Side-chain edits in a minibinder against a bacterial fimbrial-type adhesion domain-containing protein

Target sequence: MKKLVKAALATAMVMGFSSYANAVGSNTGTVNFIGTIEDSPCSIVVGDEHQTVNLGHIGTGSLTGGKSSTAVPFKIRMEHCVFTTETKMSTVFSAAGNESTANPGNLALMGASGEMNGASIVIGTSKGAALKLGTASETKLQMDGNTPAKGLPNQEVDFSAWVKGDATGTIDIGEFNSQVNFQISYL

Starting binder sequence: QEPIIKYLQGLASMPINPDIDVEDYNEWSEDQFEQFAEQAKAENLSKKQYRQHSAQFYKIMMEQFRRFVKAQRRRRRRRRRRKKGGKKKRKKQ

Predicted structure:
Amino acid sequence: MKKLVKAALATAMVMGFSSYANAVGSNTGTVNFIGTIEDSPCSIVVGDEHQTVNLGHIGTGSLTGGKSSTAVPFKIRMEHCVFTTETKMSTVFSAAGNESTANPGNLALMGASGEMNGASIVIGTSKGAALKLGTASETKLQMDGNTPAKGLPNQEVDFSAWVKGDATGTIDIGEFNSQVNFQISYL
Amino acid sequence: QEPIIKYLQGLASMPINPDIDVEDYNEWSEDQFEQFAEQAKAENLSKKQYRQHSAQFYKIMMEQFRRFVKAQRRRRRRRRRRKKGGKKKRKKQ
């Protein structure tokens, strides 16, 4: 019985091979999934983990004599938060190898030939107060109305960034980029 | 060994005072940025050398920030335990 079934399957495989050959026209591929699970009460919204803030086209005249460009707001949103006793967040920004050499605590403008002279990027509060890299900025959690109150499942921290010209000297012209690392802690 | 490397090693091992607040931490942090910048000037670092040591400096400062957060959490727990301990003692009176 089993050997006869095997012989019948071999004949069906030839016919099934023809049917299989007709089905070989399907599209196949691979989707890769990546991520990190971390010890934190919150998840950062995926779009906010790696965001781009466009500081715009800035004329040197607007920076001359230590002047600043318009502050551009940005935020970091947290979701699916579960808090117990925490009441505040503390945010620190750190340079990713691009601290300004002329203006410690600010980010360098990185152009095609390296650090651009004459200006730097300042990160500040939502009200426009400068924050030096490595300093902690505290934000109160948004709390529910319970007793005791707990932090809401959605939180955000609001900041701004701008270009500040040096008080004296020549300001380099060109496209620039920079980047900053951030860490949010819950207290 | 370069003096800036000795500075960074000392900074990495420096204990955080457990009783400071965020304003004290920020003052201390700003002082470290000034000291790093002055040490870099004193050694006449090239821009490439400065960026290399600056990356290490920020790595150390992020670890010091984590220590500060831990100290703040311990301080908050101690304050809450004193309040709970005070309530238990008052019930005996």

All structures and binding effects here are model predictions, and experiments might show otherwise.

Round 1. F33->I in binder helix 2 and M62->V in helix 3 introduce branched hydrophobic side chains. The starting design has no reliable pose, so the old residues have no assignable contacts. The predicted verdict on the pair is reduced binding. The variant also lacks a dependable pose, leaving the cause unclear, and the start remains the incumbent.

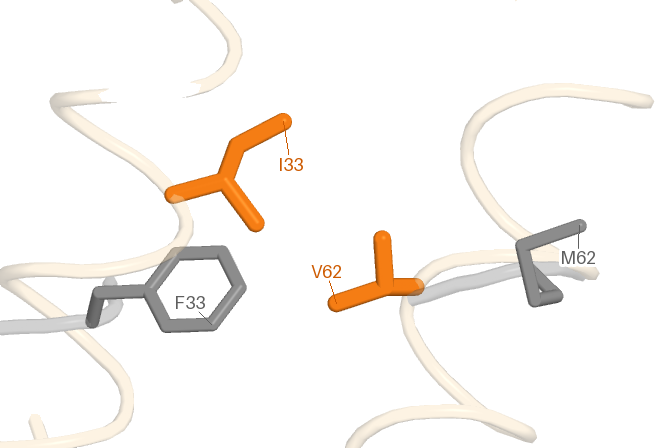
F33->I and M62->V, with the old binder overlaid on the new pose and no target residue near enough to draw; close-ups show old side chains in gray, new ones in orange and target residues in blue. Throughout, dashed lines are the polar contacts of just the one model drawn; the text follows the consensus of the predictions, so the two can differ.

Round 2. Y58->Q replaces a helix 3 aromatic, whose contacts are likewise unknown, with an amide. Against the target, it makes for a better predicted binder and is kept. A defined pose appears, with Q58 lying against target A95 and hydrogen-bonding to its backbone and to E99. The slimmer, flexible amide probably suits the polar groups of this loop.

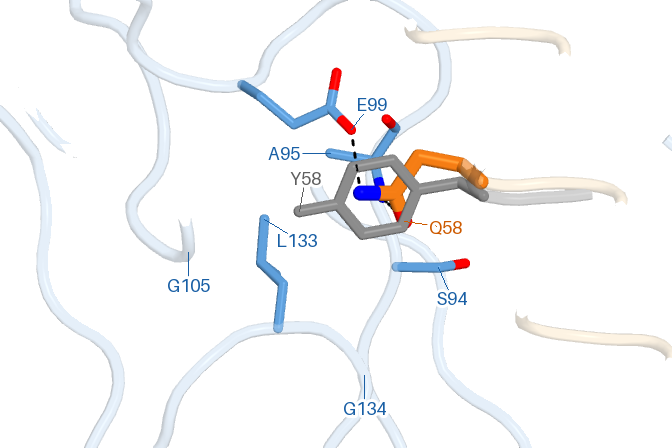
Y58->Q with target S94, A95, E99 and L133.

Round 3. The edits are F33->W, A37->S, F57->M and E63->Y. F33 rests on target G105, L133 and G134, A37 meets P104, F57 grazes E99, and E63 has no lasting partner. Together they are a large predicted setback, and the incumbent stays. The pose becomes uncertain. Tryptophan may crowd the target loops, but no edit is tested alone.

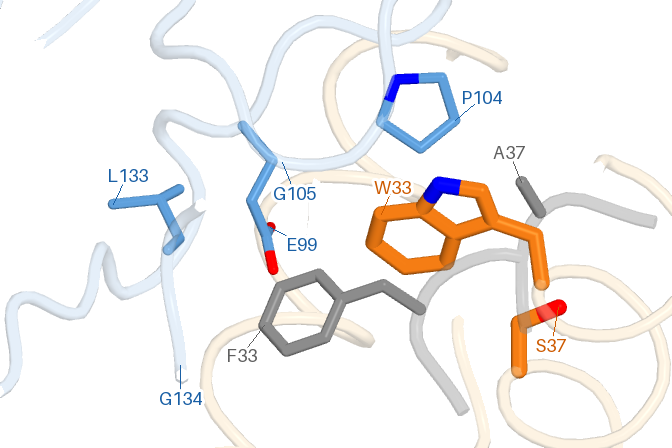
F33->W and A37->S overlaid on the earlier pose, with target P104, G105, L133 and G134.

Round 4. N26->L and S54->E alter polar contacts: N26 sits on target T135 and hydrogen-bonds to the A136 backbone, while S54 bonds to target E99. The pair makes predicted binding much weaker and is dropped. No reliable pose remains. Leucine cannot replace the amide's hydrogen bond, and glutamate would face another acid, so either could be responsible.

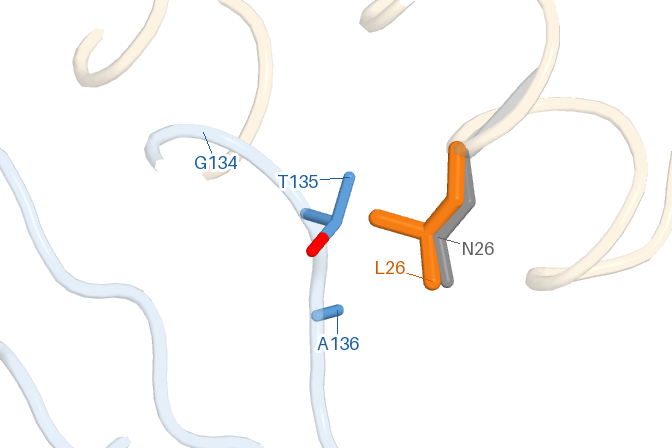
N26->L overlaid on the earlier pose, with target G134, T135 and A136.

Round 5. Q72->L and R76->W make helix 3 more hydrophobic. Q72 brushes target L187, and R76 bonds to the L187 backbone while lying near the like charge of target K88. The computed verdict is sharply reduced binding, so neither is kept. The model cannot place the variant with confidence. Losing the polar contact at the target's chain end may outweigh any relief from repulsion.

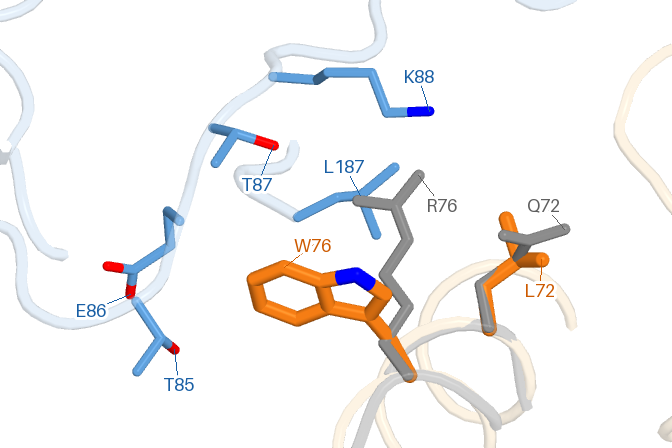
Q72->L and R76->W with target T85, T87, K88 and L187.

Round 6. F65->E replaces a ring resting on target V92, and R76->Y replaces the arginine bonded to the target L187 backbone. They make for a far worse predicted binder and are discarded. The pose is again unresolved. A charge against valine is plausibly costly, as is another aromatic at binder position 76.

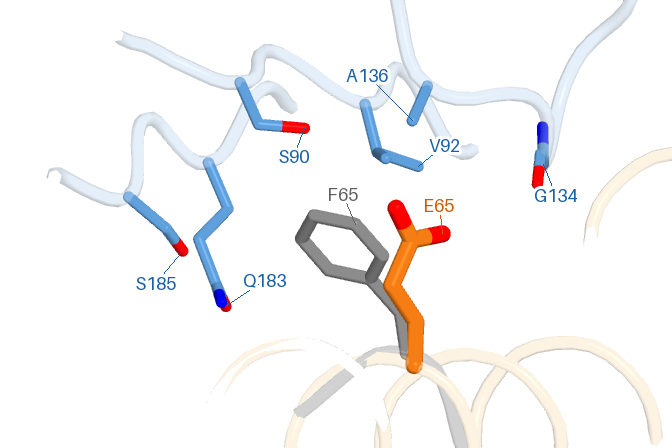
F65->E overlaid on the earlier pose, with target S90, V92, A136 and S185.

Round 7. S29->V removes a helix 2 hydroxyl bonded to the target G134 backbone, and Q72->K adds a charge where glutamine skims target L187. The pair is a predicted improvement and becomes the incumbent. V29 packs against target G134 and T135, while K72 still only skims L187. Binder R51 gains a bond to the target E99 backbone, and binder F65 reaches target A136 and S185. Valine may seat the helix better, though its effect is not isolated.

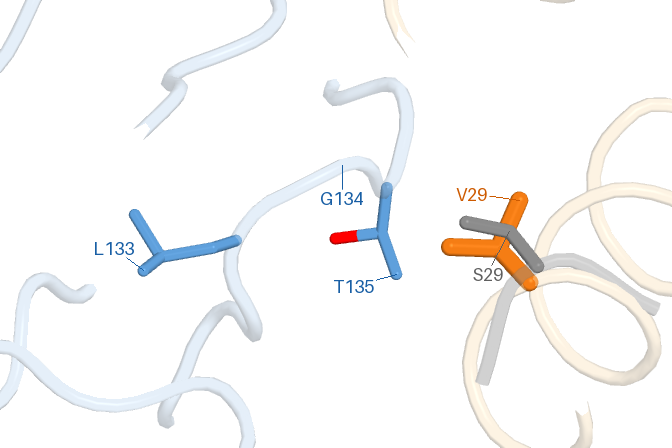
S29->V with target L133, G134 and T135.

Round 8. R51->L replaces a helix 3 arginine that bonds to the backbone of target G97 and E99, lies against M110 and E115, and forms a salt bridge with E115. It makes predicted binding weaker and is not kept. L51 only grazes target G97, E99 and T101, and binder Q58 loses its bond to E99. This acidic patch appears to favor a long, positive hydrogen-bond donor.

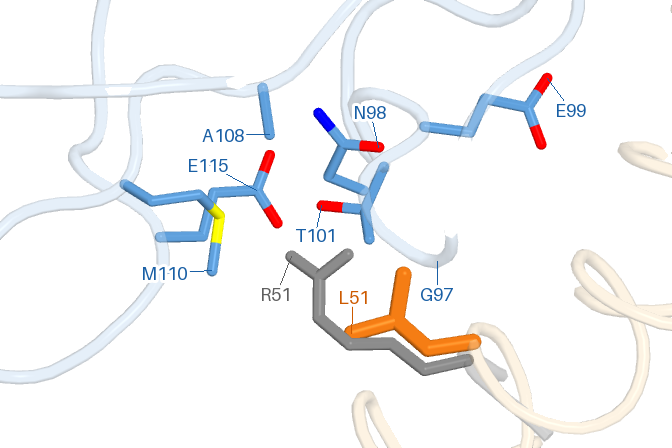
R51->L with target G97, E99, T101, M110 and E115.

Round 9. The edits are F65->H and R76->K. F65 covers target S90, V92, A136 and S185, while R76 bonds to target T87 and the L187 backbone. The modelled verdict is improved binding, and both carry forward. H65 stays on target V92 and A136 and hydrogen-bonds to S90, and K76 bonds to the backbone of target T85 and L187. Binder M62 gains target S94, while binder R66 loses Q183. A compact polar ring may suit this partly polar strand surface, although lysine could share the credit.

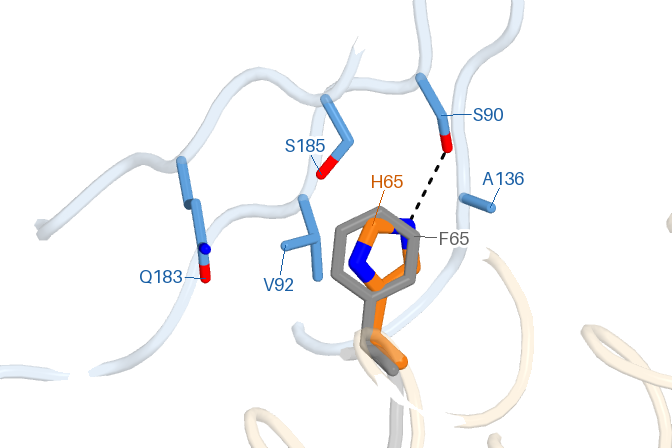
F65->H with target S90, V92, A136 and S185.

Round 10. F33->M is paired with R51->L. F33 spans target E99, P104, G105, L133 and G134, and R51 now rests on target M110. The pair makes for a worse predicted binder, leaving the incumbent in place. M33 meets target P104 and K132, and L51 meets T101. Despite gains elsewhere, binder Q58 leaves target A95 and binder A37 leaves P104. Given round 8, R51->L may account for the decline.

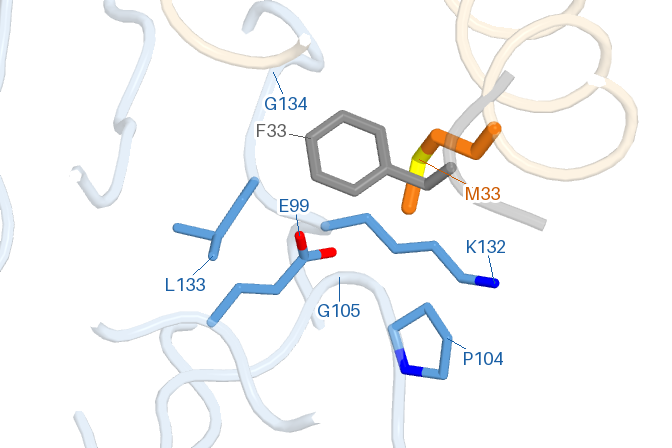
F33->M with target P104, G105, K132 and L133.

Round 11. F68->V and V69->P change neighbors in helix 3. F68 lightly touches target A136 and E138, and V69 sits against S185 and L187. The edits are a major predicted setback and are dropped. No trustworthy pose results. Proline lacks the backbone NH that a helix needs and probably distorts this one, though F68->V may contribute.

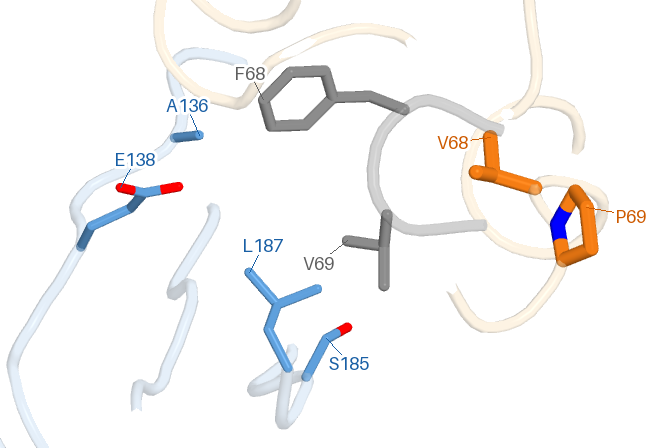
F68->V and V69->P overlaid on the earlier pose, with target A136, E138, S185 and L187.

Round 12. V29->S restores serine against target G134 and T135, and A37->Y enlarges the side chain facing target P104. They make predicted binding far weaker, and the incumbent stands. The binder loses its defined placement. Serine was compatible with a pose earlier, so crowding by tyrosine is a reasonable suspect, perhaps compounded by lost valine packing.

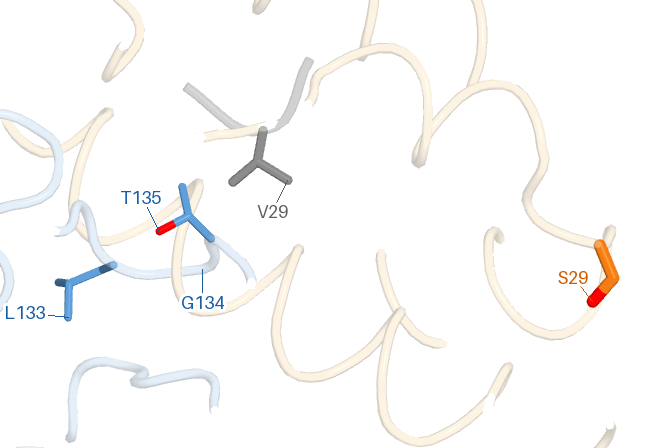
V29->S overlaid on the earlier pose, with target L133, G134 and T135.

Round 13. The edits are V29->I, F33->M, F68->N and R80->Q. V29 meets target G134 and T135, F33 spans the loops around P104 and L133, F68 brushes A136 and E138, and R80 rests on T85. The predicted verdict is greatly reduced binding, and none is kept. I29 retains valine's partners, but M33 meets only target K132, N68 has no stable contact, and Q80 scarcely reaches target T85. Binder A37 loses target P104 and binder Q58 its E99 bond, so the cost may be spread out.

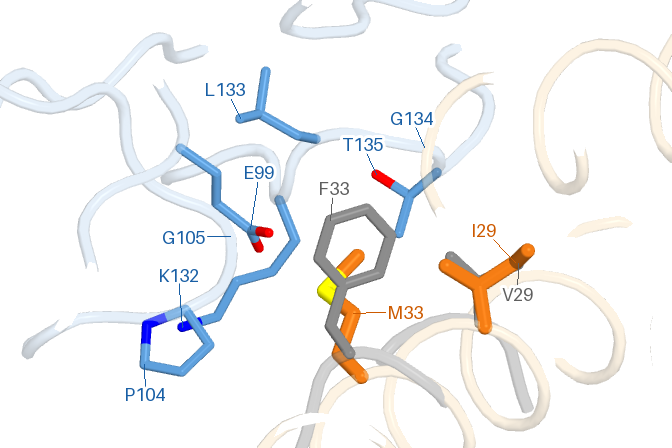
V29->I and F33->M with target P104, K132, G134 and T135.

Round 14. F33->T shrinks the side chain spanning the target P104 and L133 loops, and Y50->F removes the hydroxyl from a ring on target T101. They make for a better predicted binder and form the new incumbent. T33 touches only target P104, F50 meets S100 as well as T101, and binder Q58 loses its bond to target E99. These contacts do not explain the gain, but a ring at binder position 33 seems dispensable.

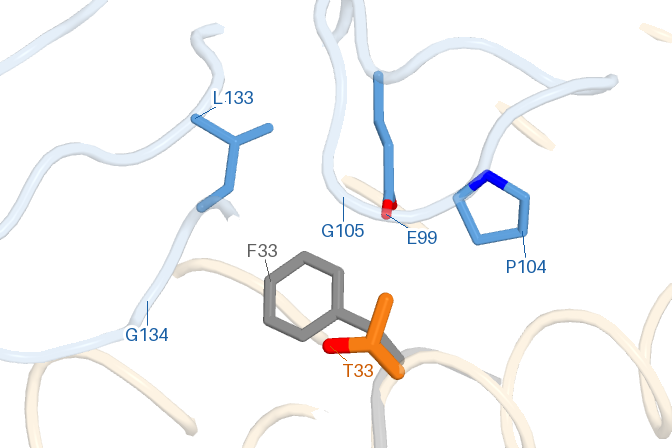
F33->T with target P104, G105, L133 and G134.

Round 15. The edits are D24->E, E27->A, R66->Q and V69->Y. D24 and E27 have no steady partners, R66 grazes target Q183, and V69 lies on target S185 and L187. The set is a predicted improvement and is kept. Y69 retains those partners, extends to target S90, A136 and E138, and hydrogen-bonds to S90 and E138. E24 and A27 stay off the interface, and Q66 remains marginal. Binder Q58 bonds to target S94 and again to E99, while binder K72 loses a salt bridge to E138. Tyrosine's reach across the strands is the likeliest benefit, though it is not tested alone.

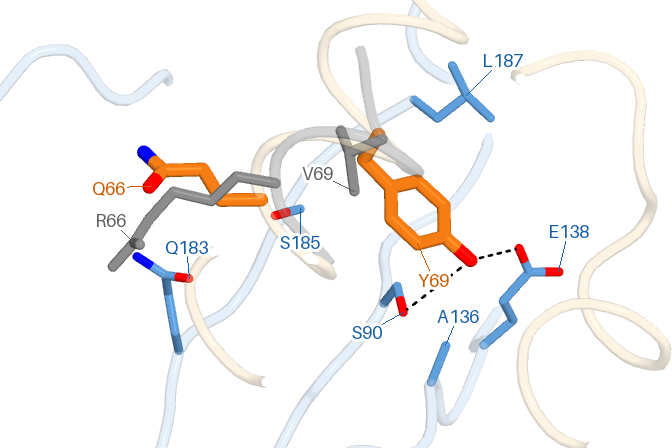
R66->Q and V69->Y with target S90, E138, S185 and L187.

Round 16. V29->K replaces the valine on target G134 and T135, and H65->Y enlarges the ring that bonds to target S90 and covers V92 and A136. They make predicted binding much weaker and are discarded. K29 adds a bond to the target L133 backbone, and Y65 bonds to target S90 and S185. However, binder Q58 loses its backbone-mediated bonds to target S94 and A95, and binder M62 leaves S94. The larger residues may gain local contacts by displacing the middle of the interface.

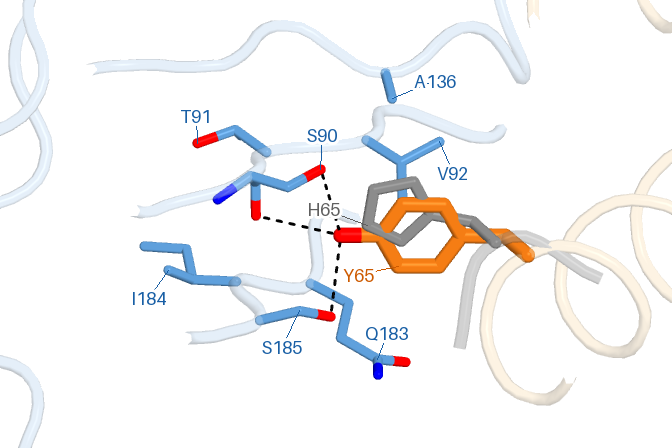
H65->Y with target S90, V92, Q183 and S185.

Round 17. V22->A trims a helix 2 side chain on target E138, and K72->I replaces the lysine against target L187. The computed verdict is strongly reduced binding, so the incumbent is retained. A22 hardly reaches target E138, while I72 still meets L187. Binder Q58 loses its bond to target S94, and binder M62 leaves S94 and N181. Changes at the edge may shift helix 3, but neither edit can be singled out.

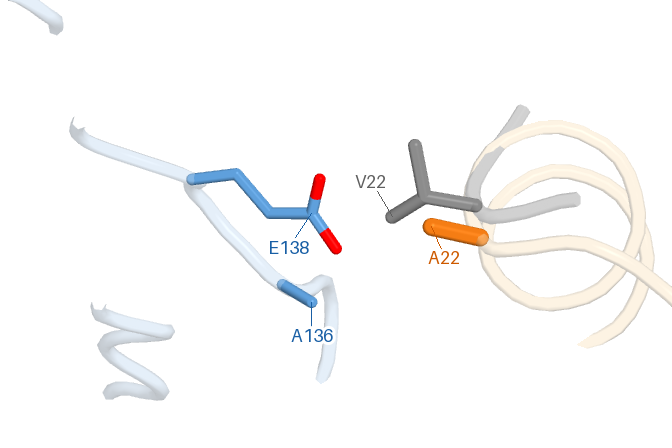
V22->A with target A136 and E138.

The best design overall is that of round 15, which has a confidently modelled interface and far better predicted binding than the start. It carries D24->E, E27->A, S29->V, F33->T, Y50->F, Y58->Q, F65->H, R66->Q, V69->Y, Q72->K and R76->K.

Final binder sequence: QEPIIKYLQGLASMPINPDIDVEEYNAWVEDQTEQFAEQAKAENLSKKQFRQHSAQFQKIMMEQHQRFYKAKRRRKRRRRRRKKGGKKKRKKQ

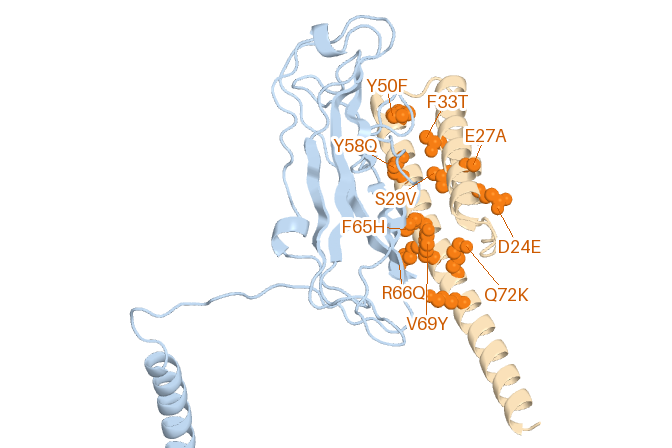
The final complex, with the target in pale blue, the binder in pale orange and side chains that differ from the start as orange spheres.

The predictions favor a binder whose helix 3 brings hydrogen-bonding side chains to the target's loop from A95 to T101. The firmest evidence, from single edits, supports binder Q58 at target A95 and E99, and binder R51 at target G97 and E115. Binder S54 adds a small hydroxyl beside target E99, and F50 a ring on T101.

Other preferences rest on combined edits and modelled contacts. Along the strands, the predictions favor hydrophobic M62 on target V92 and S94, and the polar rings H65 and Y69 around target S90 and E138. Long, basic side chains at binder 72, 73 and 76 suit the region around target L187 and T85. On helix 2, the favored residues are an amide at 26 for the target A136 backbone, and compact side chains at 22, 29, 33 and 37 against target E138, G134, T135 and P104.

The predictions disfavor leucine at binder 51. They also argue, less directly, against acids at 54 or 65, proline within helix 3, aromatics at 37 or 76, aliphatic residues at 72, and enlarging V29 or H65. Added local contacts offer no assurance of better predicted binding when binder Q58 and M62 lose their hold on target S94 and A95.